Designing a minibinder against ribosomal RNA large subunit methyltransferase H from Desulfovibrionales

Target sequence: MRGIKIVLVGRFQKGFFREAFDFYLQRVRKVTQAEVVEVKEVRHRDPDLRMQKEGENILARLGPRDLLLVMDEKGTALGSGSMARELSRWEEDPGCVPCFVVGGAYGLSENVRSRADRLIGLGPMTLPHELAAVVLMEQIYRAQCISRGHPYHH

Starting binder sequence: GPLDLEPAIGLDGNARYVVILREMTRHFFDPSSPAAKEANRILDEAAREDSEAKIAEAVAVLLKAQQ

Co-folded model of the target and the binder:
């Protein structure tokens, strides 16, 4: 079993978004090795410098086989079937580990976006990054359900 | 009762987010609280209107109440 990596910026605070994230993560982990990597939030009054430093920290946590999948508003929107097909294809590739990145409160810097192997759209940028992380985990779990023939949306 | 997001798995688009946010609201808030009432009202509108903007509004209400 290969595995996936989920990179989050900042401490994922205790509360209902964290519990919802863990709900899906627990289910994902029943069939896939899933590593959650929390990159430190950078404190700086200039949002662009915060994003750039956070981006450097994200890129420093990547391994040579990590396929960098960046959650971005301008990314390709994937329906549930398309996500299931892409995730299955990535998991079958012995040369890569799918590595999903959710940016911090200010988003992601250009150095992360330009390094991305894929930009994936989850919704508008107005959604807070905590909900984006929950939606990402739900989409990964949904993709696993589709691949295994479990009941899902119709 | 315990958090249960299984009902969202069969849904797509804004319906998925509405179900997720309703269950989170039910789990973390007293149903009579101002935050729960406002979030649920906005989520009813979001579902009826198929509105991404109303989803974002409901999230803002819940985040404010959490802080």
């Amino acid at each position: 079993m290969r595995g996936i990596k989920i990179v989050l910026v900042g401490r994922f605070q205790k509360g209902f978004f964290r519990e919802a994230f863990d709900f899906y993560l627990q289910r994902v982990r029943k069939v896939t090795q899933a590593e959650v990597v929390e990159v430190k939030e950078v404190r700086h009054r200039d949002p662009d410098l915060r994003m750039q430093k956070e981006g450097e920290n994200i890129l420093a946590r990547l391994g040579p086989r990590d396929l960098l999948l960046v959650m971005d508003e301008k990314g390709t929107a994937l329906g549930s079937g398309s996500m299931a097909r892409e995730l299955s294809r990535w998991e079958e590739d012995p040369g890569c580990v799918p590595c999903f990145v959710v940016g911090g409160a200010y988003g992601l810097s250009e150095n992360v976006r330009s390094r991305a192997d894929r930009l994936i759209g989850l919704g508008p940028m107005t959604l807070p990054h905590e909900l984006a992380a929950v939606v990402l985990m739900e989409q990964i779990y949904r993709a696993q359900c589709i691949s295994r023939g479990h009941p899902y949306h119709h | 009762g315990p958090l249960d997001l299984e009902p969202a798995i069969g849904l797509d688009g804004n319906a998925r987010y509405v179900v997720i946010l309703r269950e989170m609201t039910r789990h973390f808030f007293d149903p009579s609280s101002p935050a729960a009432k406002e979030a649920n009202r906005i989520l009813d509108e979001a579902a009826r209107e198929d509105s991404e903007a109303k989803i974002a509004e409901a999230v803002a209400v819940l985040l404010k109440a959490q802080q």

Every structure and effect described here is a prediction, and none rests on a binding experiment.

The first step is R16→F in the binder's helix 2, where the arginine forms a salt bridge with target E138 but lies near the like charge of target R142. The predicted effect is neutral, and the starting design remains the parent. The phenylalanine packs against target V135 and E138, while binder I9 loses a backbone hydrogen bond. Added packing and relief from repulsion may simply offset the lost polar bonds.

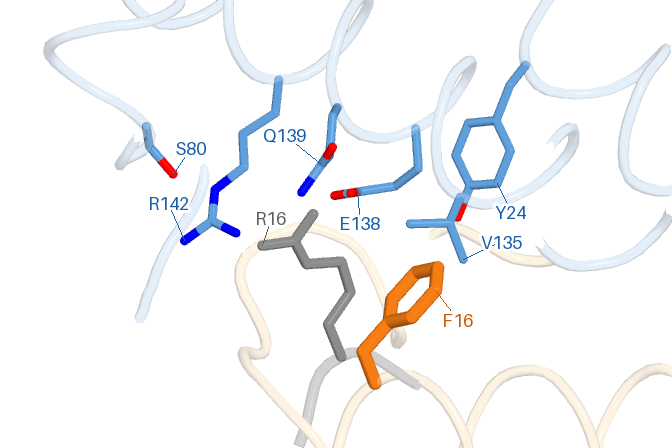
R16→F near target V135, E138 and R142, with the old side chain gray, the new one orange and target residues blue. In every panel, a dashed line is a polar contact in that particular model; the text counts only contacts that most of the models share.

Next come E52→Y and L63→M in helix 4. E52 only grazes target P124, and L63 rests on target F17. The variant performs about like the parent and is not kept. The tyrosine lies along target M125, T126 and L127, hydrogen-bonding to that loop's backbone, and the methionine still meets F17. More contacts do not guarantee a better prediction.

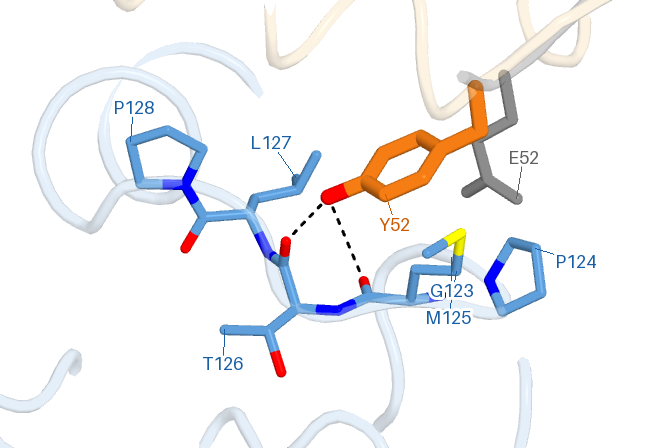
E52→Y beside the target loop from G123 to P128.

L5→I and M24→L follow. Binder L5, in the opening loop, packs on target A20, F23 and Y24, while M24 in helix 2 covers target F16, F17 and A20. The modelled interface holds level, so the parent stays. The binder shifts: I5 meets Y24 and E138, L24 leaves A20, and binder E6 loses its salt bridge to target R27. New packing by binder L3 and L21 may compensate.

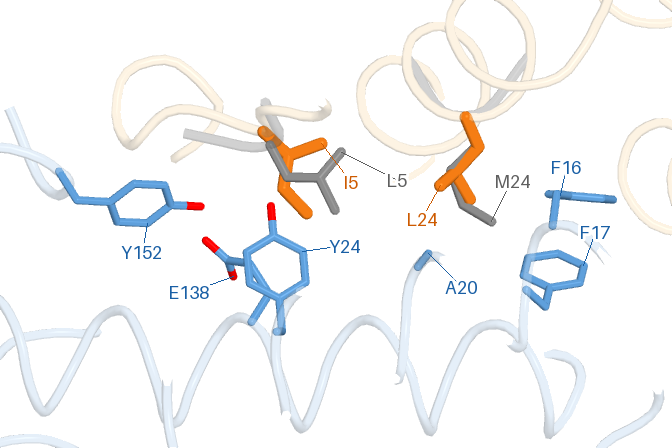
L5→I and M24→L near target F16, F17, A20 and Y24, with the old binder laid onto the new pose.

Y17→F removes a hydroxyl in helix 2, where the tyrosine hydrogen-bonds to the backbone of target L122 and packs on V135. Little changes in silico, and the substitution is dropped. The ring still touches V135, so the missing bond appears to be worth little.

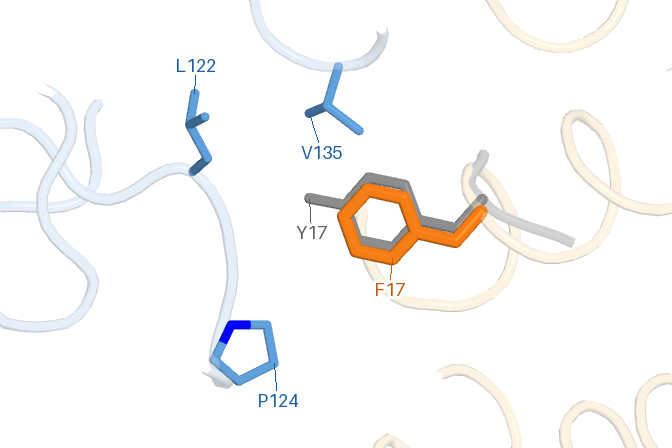
Y17→F near target L122, P124 and V135.

Y17→N replaces the same tyrosine, with its L122 and V135 contacts, by a small polar residue. Again the predicted effect is neutral and the parent stands. The asparagine touches target L131, and binder R16 takes up V135, suggesting that even the ring is dispensable here.

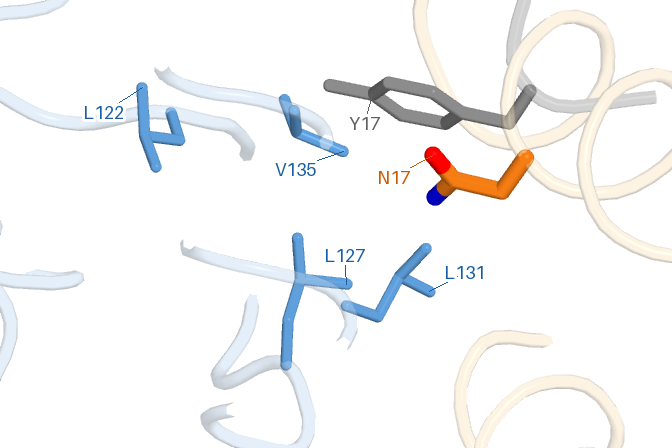
Y17→N near target L122, L131 and V135.

The next step combines D4→N in the opening loop with I9→V and G10→R in helix 1. D4 brushes target F23, I9 packs on Y24 and Y141 and makes a backbone hydrogen bond to R142, and G10 scarcely reaches R142, Y152 and H154. This variant outperforms the parent in silico and replaces it. V9 fits among target E138, Y141, R142 and Y152, R10 packs on Y152 and bonds to its backbone, and binder E6 gains a hydrogen bond to Y141. N4 remains peripheral. A closer fit of helix 1 is the likely reason, though no single substitution can be credited.

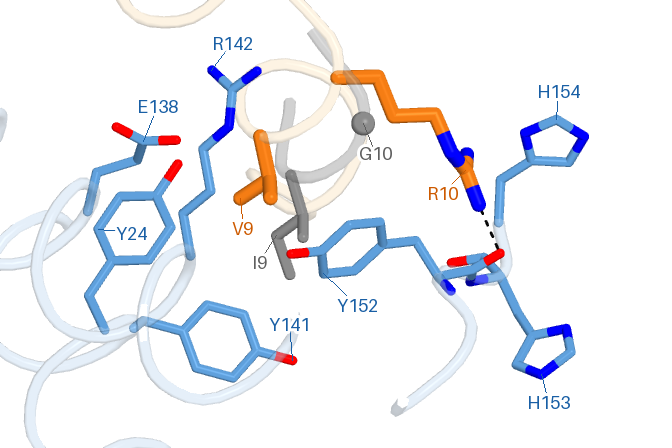
I9→V and G10→R near target E138, Y141, R142 and Y152.

Back in helix 4, E52→L is paired with A56→N. In this parent E52 lies against target P124 and M125, and A56 against P128. The modelled interface improves, and both substitutions are carried forward. L52 packs on M125 and L127, while N56 keeps the P128 contact. Leucine plausibly suits this greasy loop better than a carboxylate, but tyrosine brought no gain earlier, and the asparagine may contribute.

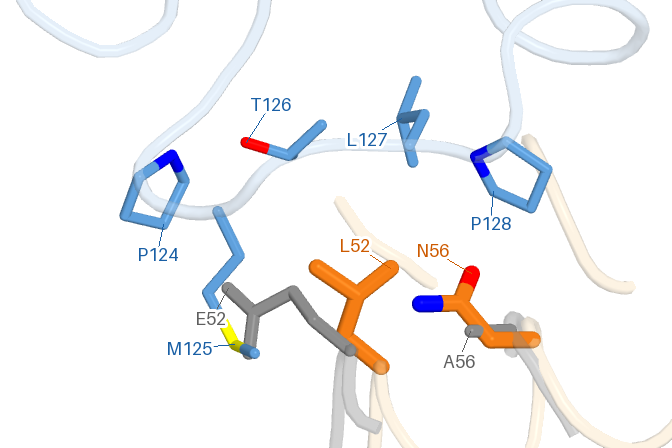
E52→L and A56→N against target M125, L127 and P128.

N4→D and L5→I now alter the opening loop, where N4 skims target F23 and L5 sits on A20, F23 and Y24. The variant is predicted to bind much more weakly and is discarded. As before, I5 moves to Y24 and E138, the pose shifts, and binder E6 loses R27. Both residues were tolerated in earlier designs, so the cost probably depends on their combination or on the changed parent.

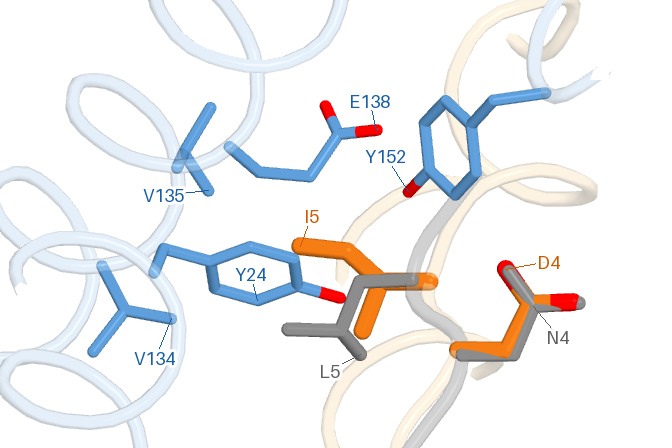
L5→I and N4→D near target Y24, E138 and Y152, with the old binder laid onto the new pose.

L3→F and V9→E come next. Binder L3, also in the opening loop, touches target E19, and V9 packs on E138, Y141, R142 and Y152. The predicted effect is strongly negative, so the parent is retained. F3 turns to A20 and F23, E9 keeps only R142, and binder E6 loses F23 and Y141. A carboxylate may be unwelcome beside target E138, although the phenylalanine could share the blame.

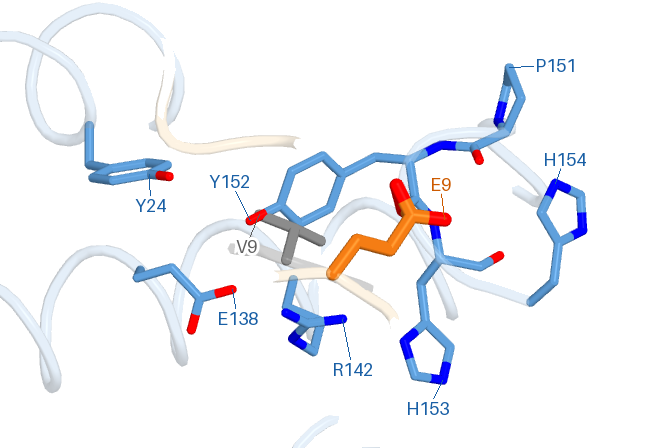
V9→E near target E138, R142 and Y152.

V9→R puts the opposite charge in that same niche, together with N56→S at the contact with target P128. This pair underperforms badly in silico and is not adopted. S56 still touches P128, but R9 gives up E138 and Y141, retaining Y152 and the backbone bond to R142. The niche seems to prefer a compact nonpolar group to a long charged one.

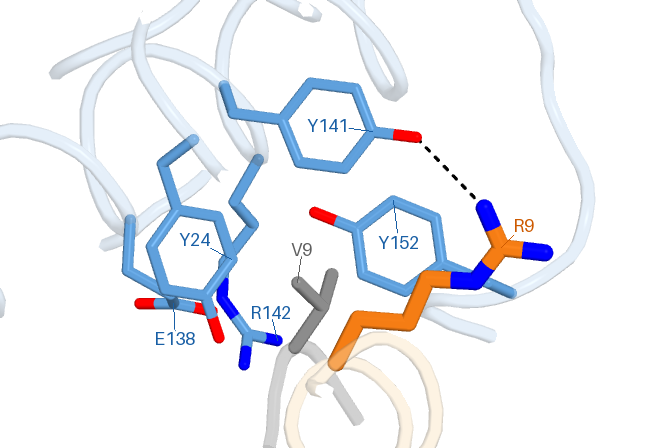
V9→R near target E138, Y141, R142 and Y152.

F28→H changes a helix 2 residue that packs on target F16 and E19. The design is predicted to bind much more tightly and becomes the parent. H28 keeps only F16, binder L62 moves from target F16 to F17, and V9 loses its packing on R142. The gain belongs to this one substitution, yet the contacts do not explain it. Perhaps a smaller, more polar ring is easier to accommodate near the acidic E19.

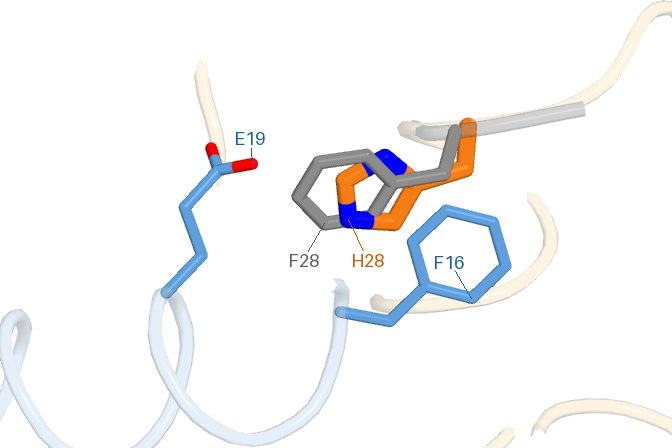
F28→H beside target F16 and E19.

V9→D and R10→G return to helix 1, where V9 now packs on target E138 and Y141, and R10 on Y152. The modelled interface deteriorates sharply, and neither is kept. D9 forms a salt bridge with target R27, but G10 makes no stable contact and binder E6 loses F23 and Y141. The new ion pair apparently cannot repay the lost packing.

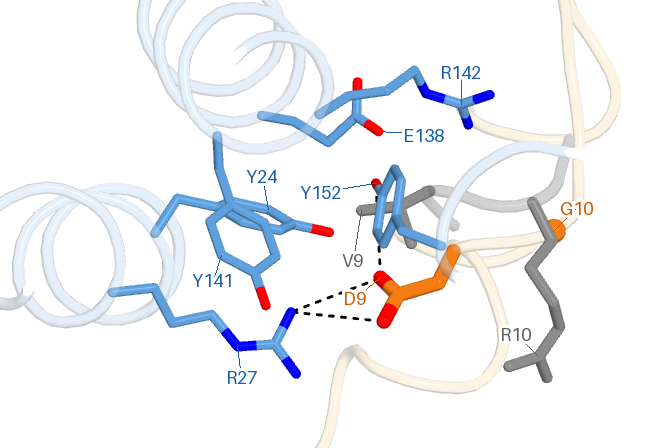
V9→D and R10→G near target R27, E138, Y141 and Y152.

Another step joins L11→E, in the loop after helix 1, with R16→Y and Y17→F. The backbone of L11 bonds to target R142, R16 pairs with E138, and Y17 touches L122, L127 and V135. The predicted effect is heavily negative, leaving the parent in place. E11 moves to target G79 and S80, the new tyrosine hydrogen-bonds to E138, and the new phenylalanine keeps L127 and V135. The pose shifts, taking binder L5 off A20 and F23. Aromatic swaps at 16 and 17 were individually neutral earlier, which casts suspicion on L11→E without isolating it.

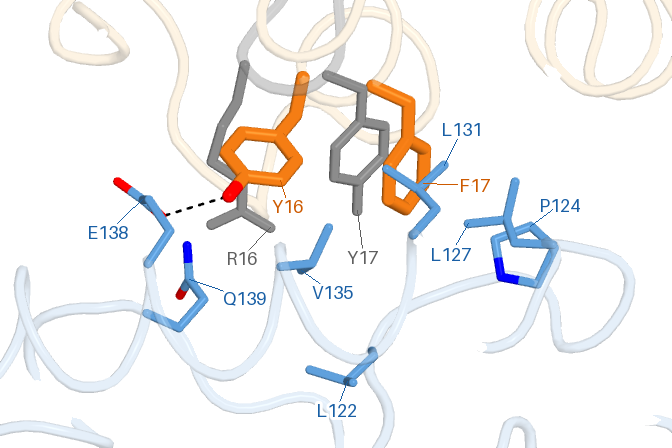
Y17→F and R16→Y near target L122, L127, V135 and E138.

V9→L, R10→F and V59→W all add bulk. V9 contacts target E138 and Y141, R10 contacts Y152, and V59 in helix 4 packs on target F17, P128 and L131. The trio falls far short of the parent in silico and is set aside. The new residues keep those partners, and L9 and F10 add more, but binder E6, M24 and F29 lose their packing on target Y141, F17 and F16, respectively. Larger side chains may wedge neighbouring contacts apart.

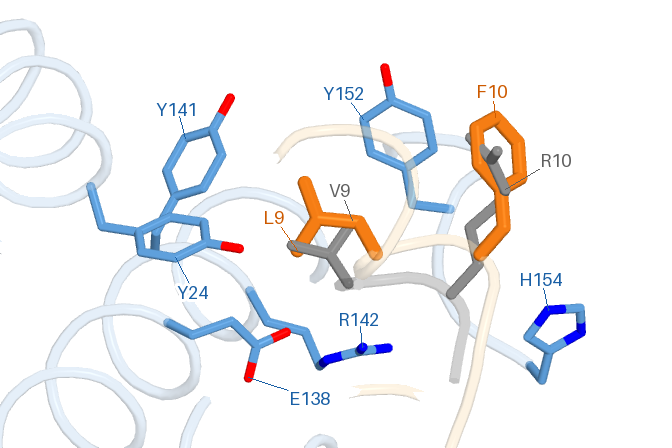
V9→L and R10→F near target Y141, R142, Y152 and H154.

L5→F is tested with Y17→L. L5 lies on target A20, F23 and Y24, and Y17 reaches L122, L127 and V135. Predicted binding is far weaker, and the parent is unchanged. The complex cannot be placed reliably, so no new contacts can be read. Since position 17 tolerated two other residues, crowding at position 5 is the likelier cause.

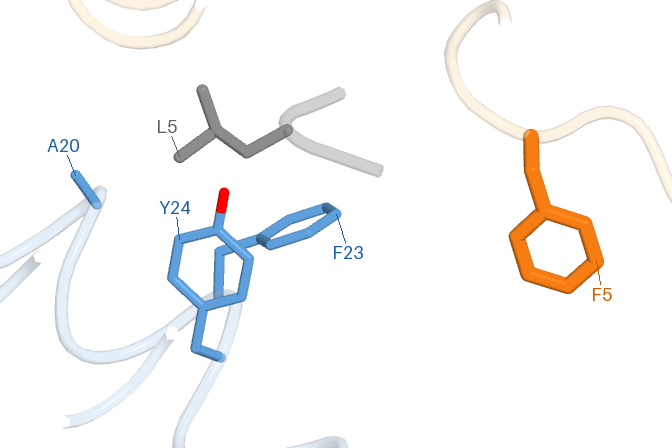
L5→F near target A20, F23 and Y24, with the variant laid onto the parent's pose.

A8→S in helix 1, D12→E in the following loop and M24→L are made together. A8 bonds to target R142 through its backbone, D12 forms a salt bridge with R142, and M24 covers target F16, F17 and A20. The modelled interface neither improves nor deteriorates appreciably, and the parent stays. All those contacts survive, and S8 adds hydrogen bonds to Y24 and E138. These may do little more than replace bonds to water.

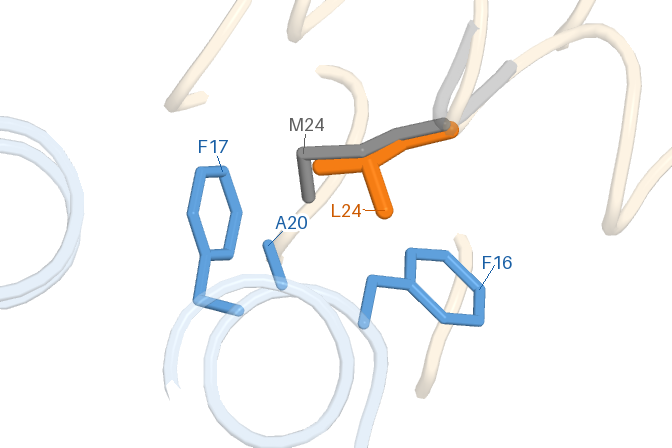
M24→L against target F16, F17 and A20.

E6→F and A8→W in helix 1 are combined with L63→I. E6 pairs with target R27, packs on F23 and hydrogen-bonds to Y141, A8 bonds to R142, and L63 touches target F17 and E130. The variant underperforms by a wide margin in silico and is dropped. F6 packs on its old partners and Y152, W8 meets Y24 and E138, and I63 keeps only F17. The polar bonds of positions 6 and 8 vanish, as do V9's packing and D12's salt bridge, so the rings probably disrupt more than they supply.

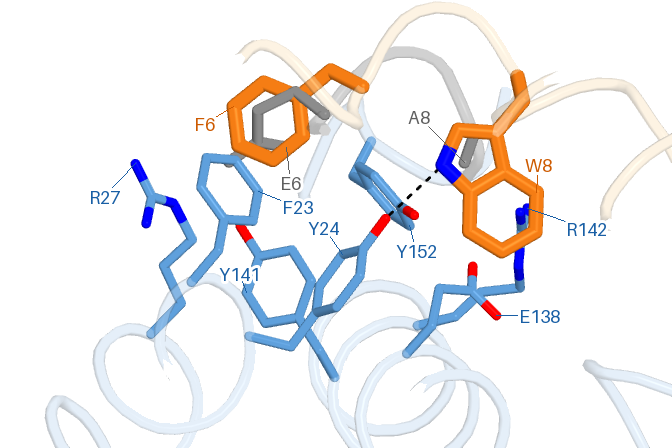
E6→F and A8→W near target Y24, R27, E138, Y141 and R142.

The best design overall is the parent established by F28→H, which also carries D4→N, I9→V, G10→R, E52→L and A56→N. It is predicted to bind much more tightly than the start, with a confidently modelled interface.

Final binder sequence: GPLNLEPAVRLDGNARYVVILREMTRHHFDPSSPAAKEANRILDEAAREDSLAKINEAVAVLLKAQQ

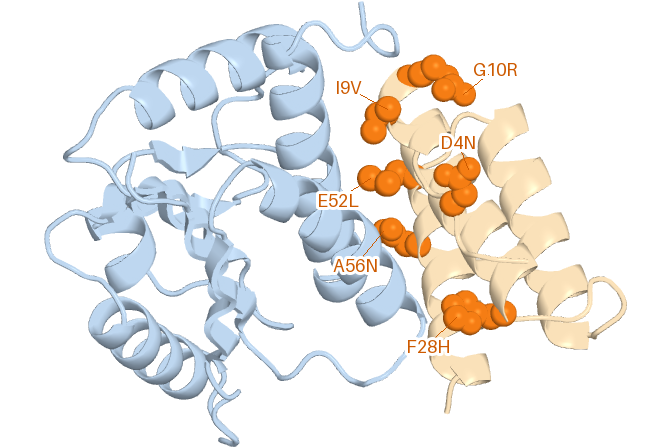
The whole final complex, with the target pale blue, the binder pale orange and side chains that differ from the start as orange spheres.

The predictions favor moderately sized nonpolar side chains on this target's hydrophobic patches: binder L5 on A20, F23 and Y24, V9 against E138 and Y141, and L52 on M125 and L127. Binder M24, F29, V59, L62 and L63 gather around target F16 and F17, where histidine at binder position 28 is clearly preferred to phenylalanine. The favored design also has polar anchors, with E6 bound to target R27 and Y141, and D12 and the backbone at 8 and 11 bound to R142, while R10 rests on Y152. Binder positions 16, 17 and 24 look more tolerant. The predictions argue against a charge at position 9, substitutions that pull L5 or E6 off their partners, and combinations of bulky residues in and around helix 1, although most of those warnings come from substitutions tested together.